The target is a DUF2017 family protein from Leucobacter.

Target sequence: MTTERLQRLRSEARLERDTILEHRMRDGEDPAVAVAEVPDVDELVVLALRDEMLEDRGRLAEFGLARLAARSGGPDAREHRRNADRVEFELLREIAAGVPELTLAVWRVSHDLDVD

Starting minibinder sequence: MSKRRRRRLLRRIRLQLLLEAFVAYIEVAKEKGLIDEEQAKRLKPYRYYYSDAFNNAESEEEEEKVLKALEKVLDEMADYLVRKIFN

In silico complex, binder last:
């Protein structure tokens, strides 16, 4: 993820959010309600990154195959589970790249150090 | 972004990843000859039950239950595929 790409995504998300909010307020909606319901800039950036990830069919197949391998059983089952978790974490981290606080939350959820 | 919104956003993203795993499992079944293209096209839309249930959920607890139900179905599909492909 390049800094230029992130800046473009944030600029586009800001414009989109402002446009939605202006439309809702022009229609007479309470600003507090509109702000609560419309995604903020960070959320829109994450959703845009998710949409880009969805175009990468090979990586999505890798995620699915990793989950499948984790279910295959046998002596390597634990290793396959860790690999499936790794692939999921990498995908989530890339989606969260534009929002550093979300990256930490993803890491904590995906790598609960107290679980094993 | 608030902590509550971050948690919901992560659940939405995880939902989408699990939906794509559903598609990948159907594609594996097709590639291995267990189903044909027409059957794959009929099966893939069943994942929309989970996205609809998630979007209609009224609480974090309900959203989490939808994710767990989808994970369970994915695990059952995986167990079936393993038996048919490797056994």

All structures and outcomes here are computed predictions, and none has been tested in the laboratory.

The first design makes two mutations in the starting binder, Y25->I and D75->E. Y25, on helix 1, lies against the target's G64, R67 and L68, while D75, on helix 3, forms salt bridges with the target's R67 and R71. The result is expected to be a much weaker binder, with no reliable placement on the target. Isoleucine may cover less surface than the ring, or the longer acid may fit poorly between the arginines. The starting sequence remains the working design, on which further mutations are made.

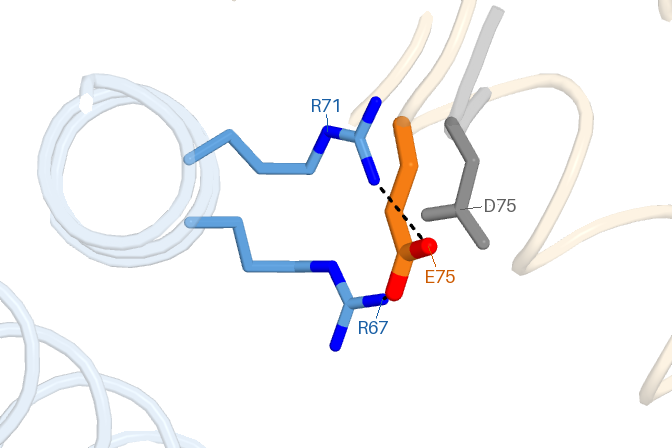
D75->E beside target R67 and R71, with the old side chain gray, the new one orange and target residues blue. Dashes in these pictures mark polar contacts in a single prediction; the discussion ignores those that don't recur across predictions.

Next come R5->L and R14->Y. The binder's R5 pairs with target E43 and hydrogen-bonds to the backbone of A36 and V38. Its R14 pairs with target E88, though close to the like-charged R67. A weaker binder is expected, and its position is uncertain. Losing the salt bridges probably outweighs any relief from repulsion.

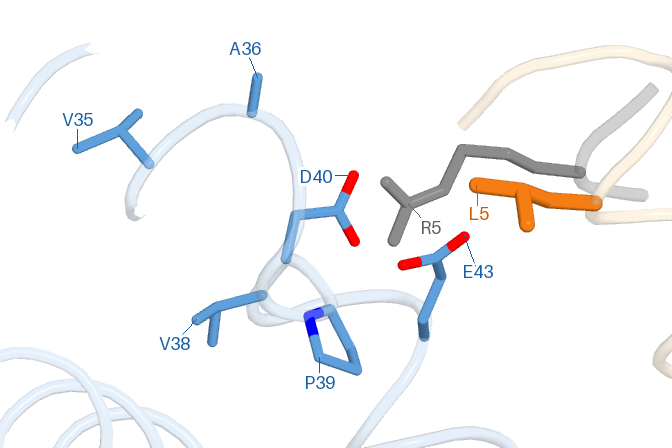
R5->L with target A36, V38 and E43.

M1->T and A78->Y change the binder's first residue, which only grazes an acidic patch around target E43, and a helix 3 alanine resting on target R71. This design is expected to be a far weaker binder. No dependable complex emerges, but tyrosine may be too bulky for the alanine's place.

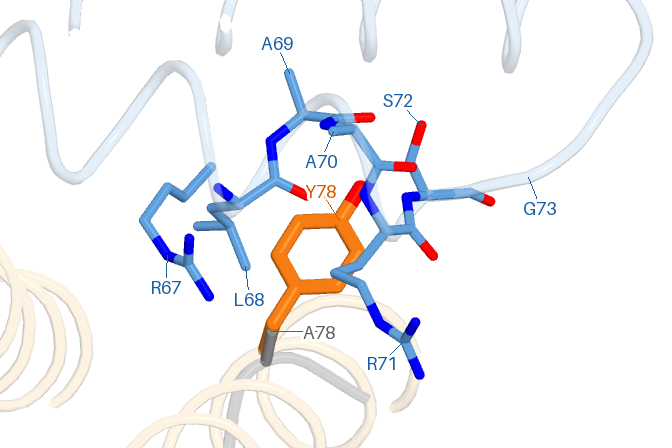
A78->Y overlaid on the working design's pose, near target L68, R71 and S72.

Another design combines A21->Y, where helix 1 meets target F63, with D75->E at the acid facing target R67 and R71. It is expected to be a weaker binder, and its contacts are unresolved. The new ring could crowd F63, although D75->E, shared with the first design, could also be responsible.

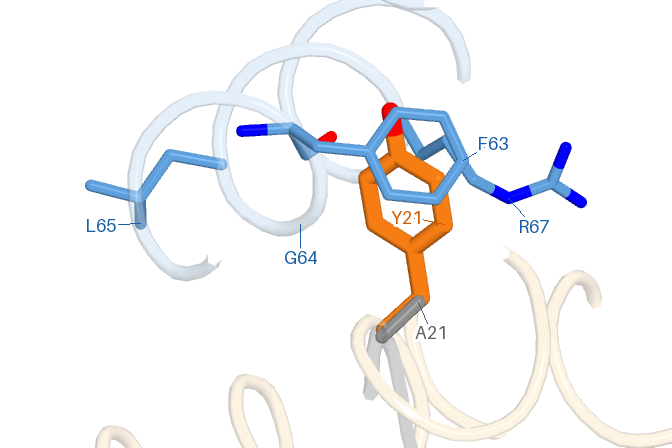
A21->Y overlaid on the working design's pose, near target F63, G64 and R67.

R5->Q replaces the partner of target E43, and L17->N replaces a helix 1 leucine nestled among target M53, F63, L91 and L92. Together they are expected to give a much weaker binder, which cannot be placed with confidence. A polar amide likely suits that oily patch poorly, and the lost charge may add to the cost.

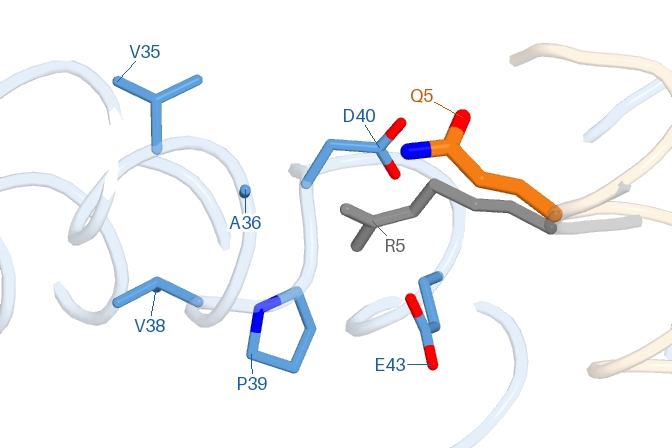
R5->Q superimposed on the earlier pose, with target A36, V38 and E43.

L10->E alone changes a helix 1 residue touching target L102, A105 and V106. The expectation is a weaker binder. Its binding mode is unclear, but burying a carboxylate against nonpolar side chains would strip away its water without supplying a partner.

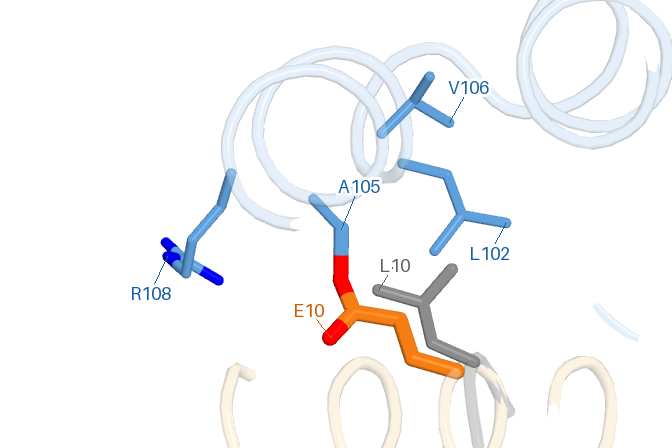
L10->E with target L102, A105, V106 and R108.

P45->N in helix 2 and E64->S in helix 3 alter residues that have no consistent contact with the target. This design is expected to be a stronger binder. N45 still makes no lasting contact, S64 just brushes target L113, and the binder's L10 loses touch with target L102. These contacts do not explain the gain. Both mutations enter the working design.

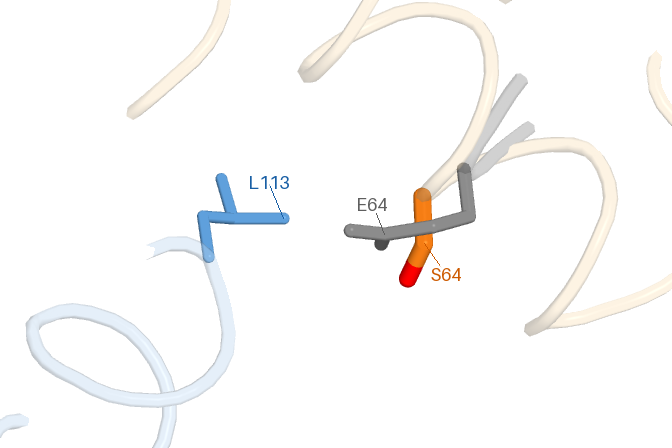
E64->S with target L113.

I13->W and V28->A follow, both on helix 1. I13 now sits against target R50, L92 and I95, and V28 against target L68. A much weaker binder is expected, with no settled arrangement on the target. Tryptophan may overfill one site while alanine leaves a gap at the other.

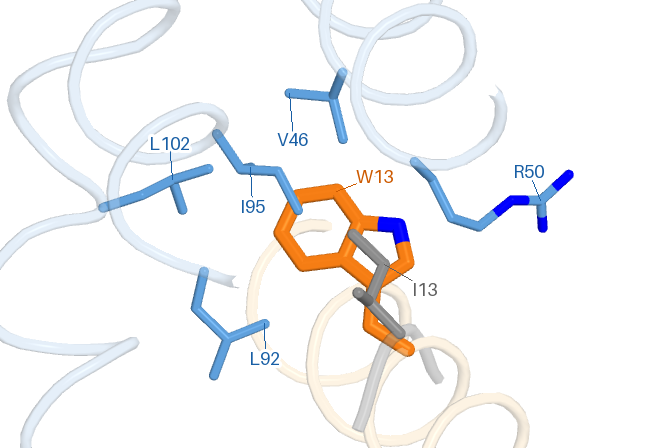
I13->W with target V46, R50, L92 and I95.

E20->K reverses the charge of a helix 1 residue that forms a salt bridge with target R57 and lies along L54 and L60. The variant is expected to be a far weaker binder. Its placement is unreliable, plausibly because attraction to R57 becomes repulsion.

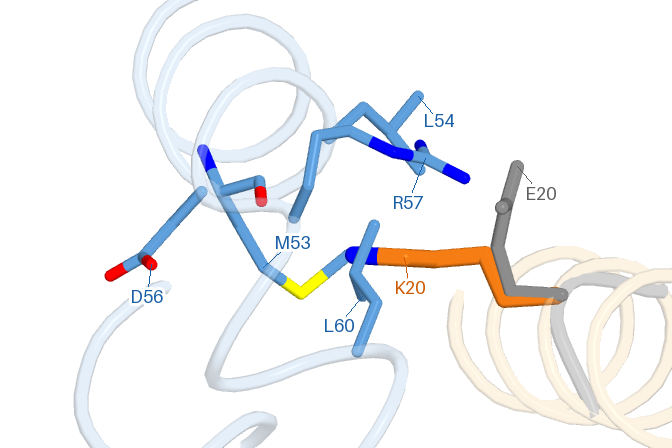
E20->K superimposed on the earlier pose, with target L54, R57 and L60.

I13->W now appears by itself, again at the site formed by target R50, L92 and I95. It too is expected to be a much weaker binder, without a trustworthy pose. The tryptophan is therefore enough to do the damage even with the binder's V28 intact, which suggests that this site has little spare room.

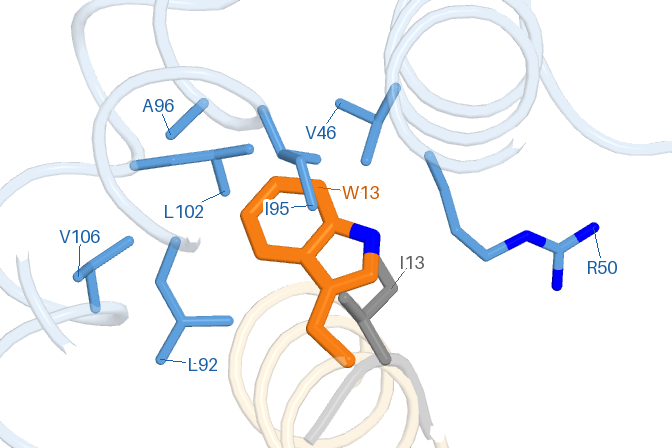
I13->W overlaid on the working design's pose, among target V46, R50, L92 and I95.

R5->M and K68->A remove two positive charges from the binder, one paired with target E43 and one on helix 3 with no regular partner. The pair is expected to yield a much weaker binder, whose contacts cannot be assigned. Leucine, glutamine and methionine at position 5 all give up the salt bridge, a plausible common cause, though none is tested alone.

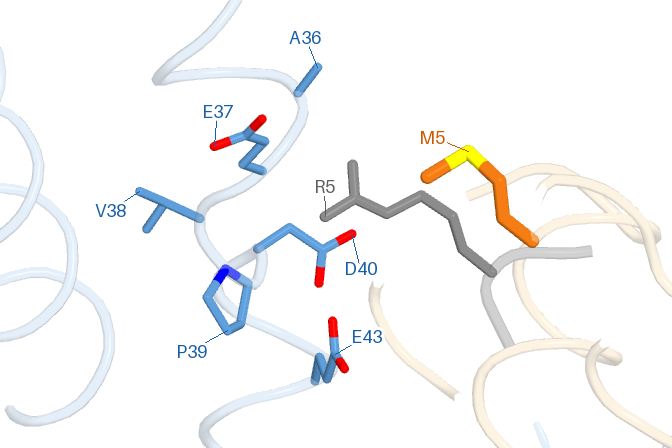
R5->M with target E37, D40 and E43.

R7->E and L9->E put two acids in helix 1. R7 has no persistent contact, whereas L9 rests on target E43, V46 and L47. This is expected to be a far weaker binder, and no clear complex forms in the prediction. Glutamate at position 9 would probably both lose nonpolar contact and repel E43.

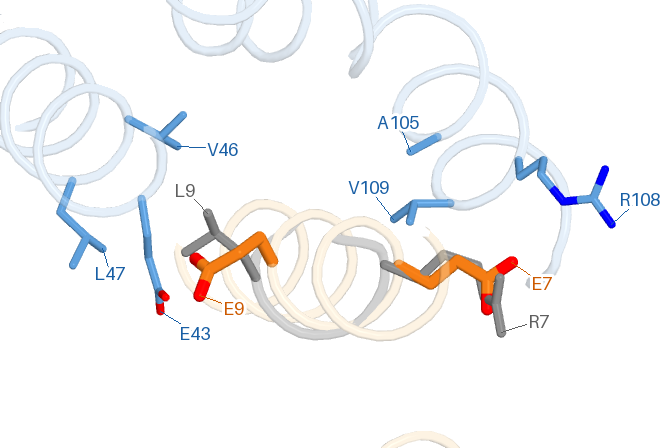
L9->E and R7->E superimposed on the earlier pose, with target E43, V46, L47 and R108.

In the next design, M1->R changes a residue now touching target L102, and L17->Q changes the leucine against target M53, F63 and L92. A much weaker binder is expected, of uncertain orientation. As with asparagine, a polar side chain at position 17 is a likely cause, but the accompanying mutation prevents a firm assignment.

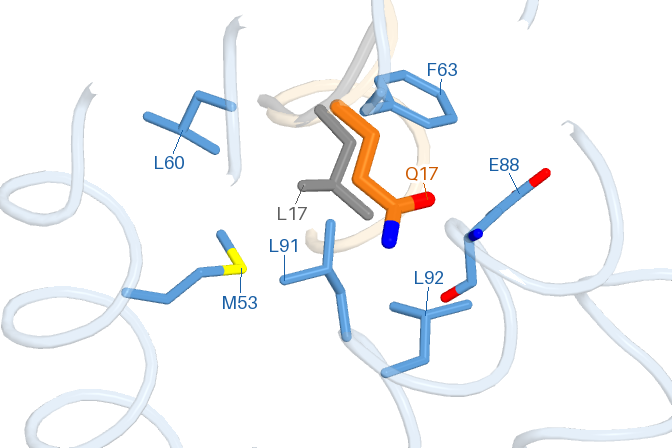
L17->Q overlaid on the working design's pose, among target M53, F63, L91 and L92.

R14->Y returns with A78->K. The binder's R14 pairs with target E88 and touches V109 and L113, while its A78 meets target L68 and R71. The combination is expected to be a much weaker binder and lacks a well-defined pose. Tyrosine gives up the salt bridge, and lysine would bring bulk and positive charge up to R71, so either could contribute.

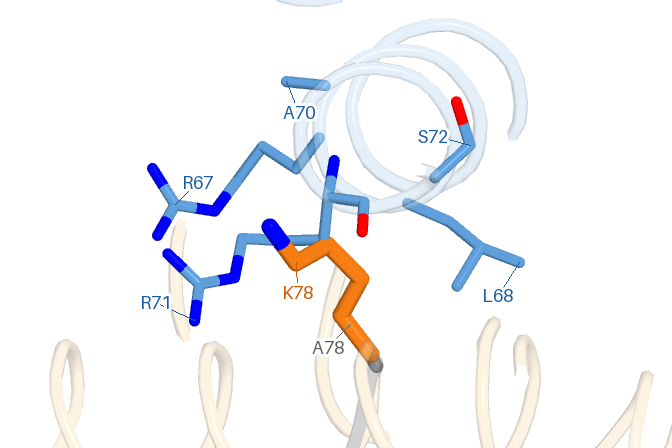
A78->K superimposed on the earlier pose, with target L68, R71 and S72.

R6->E reverses a charge early in helix 1, where the arginine leans on target L102. This single mutation is expected to make a far weaker binder. The new contacts are unknown, but nearby target acids such as E101 may repel the glutamate.

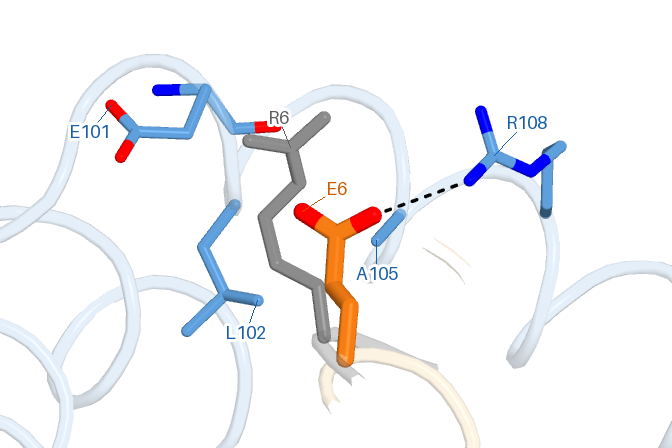
R6->E with target E101 and L102.

E71->D shortens a helix 3 acid that only skims target R67. The design is expected to be a stronger binder. D71 forms salt bridges with target R67 and R81, plus a backbone hydrogen bond with R67. Elsewhere, binder R11 reaches target V109, binder Q16 hydrogen-bonds to target R50, and binder L17 trades target L92 for E88. The shorter side chain seems to position its charge better, and it joins the working design.

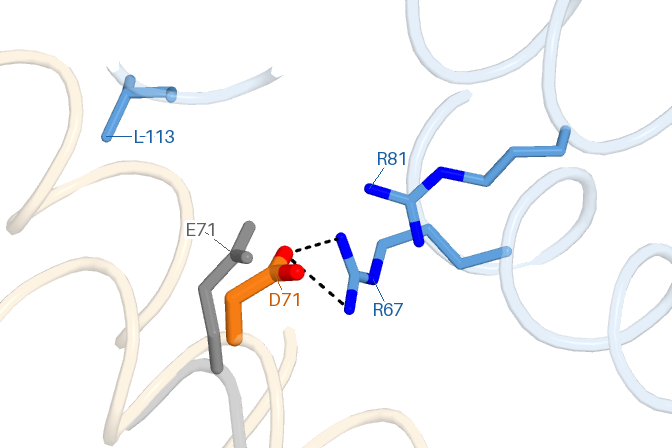
E71->D with target R67, R81 and L113.

R6->T is then combined with the reversal D71->E. At this stage the binder's R6 pairs with target D42 and touches L102, and its D71 engages target R67 and R81. The expected result is a much weaker binder. T6 keeps the L102 contact but loses the salt bridge, and E71 has no steady partner. Both losses probably matter, and the working design keeps R6 and D71.

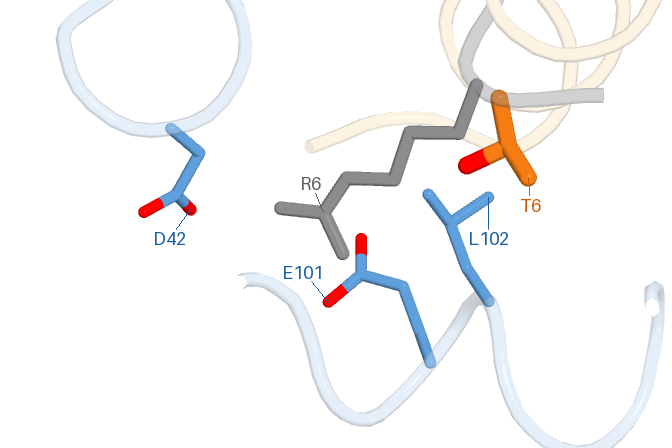
R6->T with target D42, E101 and L102.

L10->M and Q16->D both alter helix 1. L10 touches target A105, V106 and V109, while Q16 hydrogen-bonds to target R50 and lies against L54. This design is expected to be a much stronger binder. M10 keeps the leucine's contacts and also reaches target L92, A96 and L102. D16 forms a salt bridge with R50, although the binder's D71 loses its bridge to target R81. Fuller packing by the flexible methionine and the new charge pair may both help, but their shares cannot be separated. Both are carried forward.

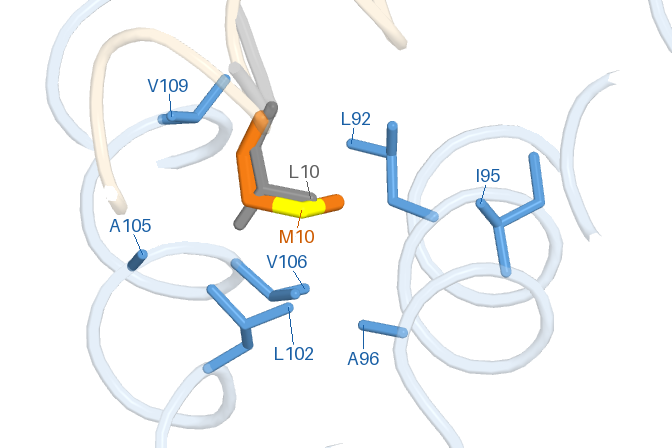
L10->M among target L92, A96, L102, A105, V106 and V109.

The best design overall carries L10->M, Q16->D, P45->N, E64->S and E71->D. It has a confidently predicted interface and is expected to be a much stronger binder than the start.

Final sequence: MSKRRRRRLMRRIRLDLLLEAFVAYIEVAKEKGLIDEEQAKRLKNYRYYYSDAFNNAESEEEESKVLKALDKVLDEMADYLVRKIFN

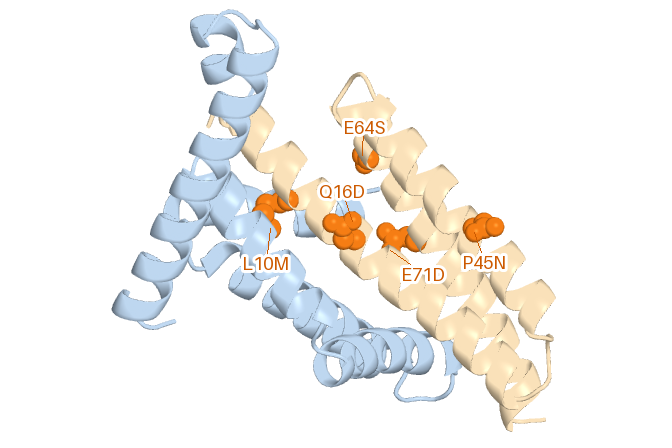
The final complex, with the target pale blue, the binder pale orange and side chains that differ from the start as orange spheres.

For this target, the predictions favor a binder whose helix 1 presents a nonpolar stripe of moderate size. Binder L9, M10, I13 and L17 cover the target surface around V46, L47, L91, L92, I95 and V106. Methionine suits position 10, whereas glutamate there and tryptophan at position 13 are each disfavored on their own.

Around that stripe, the predictions favor complementary charges. Binder R5, R11 and R14 meet target E43, D112 and E88 respectively, and binder R6 lies beside target E101. Binder D16 and E20 pair with target R50 and R57. On helix 3, binder D71, D75 and D79 engage target R67 and R71, with aspartate preferred over glutamate at position 71. N45 and S64 are favored as a pair, for no evident structural reason.

The predictions argue clearly against reversing the charge at binder positions 6 and 20. With less certainty, because the evidence comes from paired mutations, they also favor keeping the arginines at 5 and 14 and the tyrosine at 25, and avoiding polar residues at 9 and 17 and large ones in place of the alanines at 21 and 78.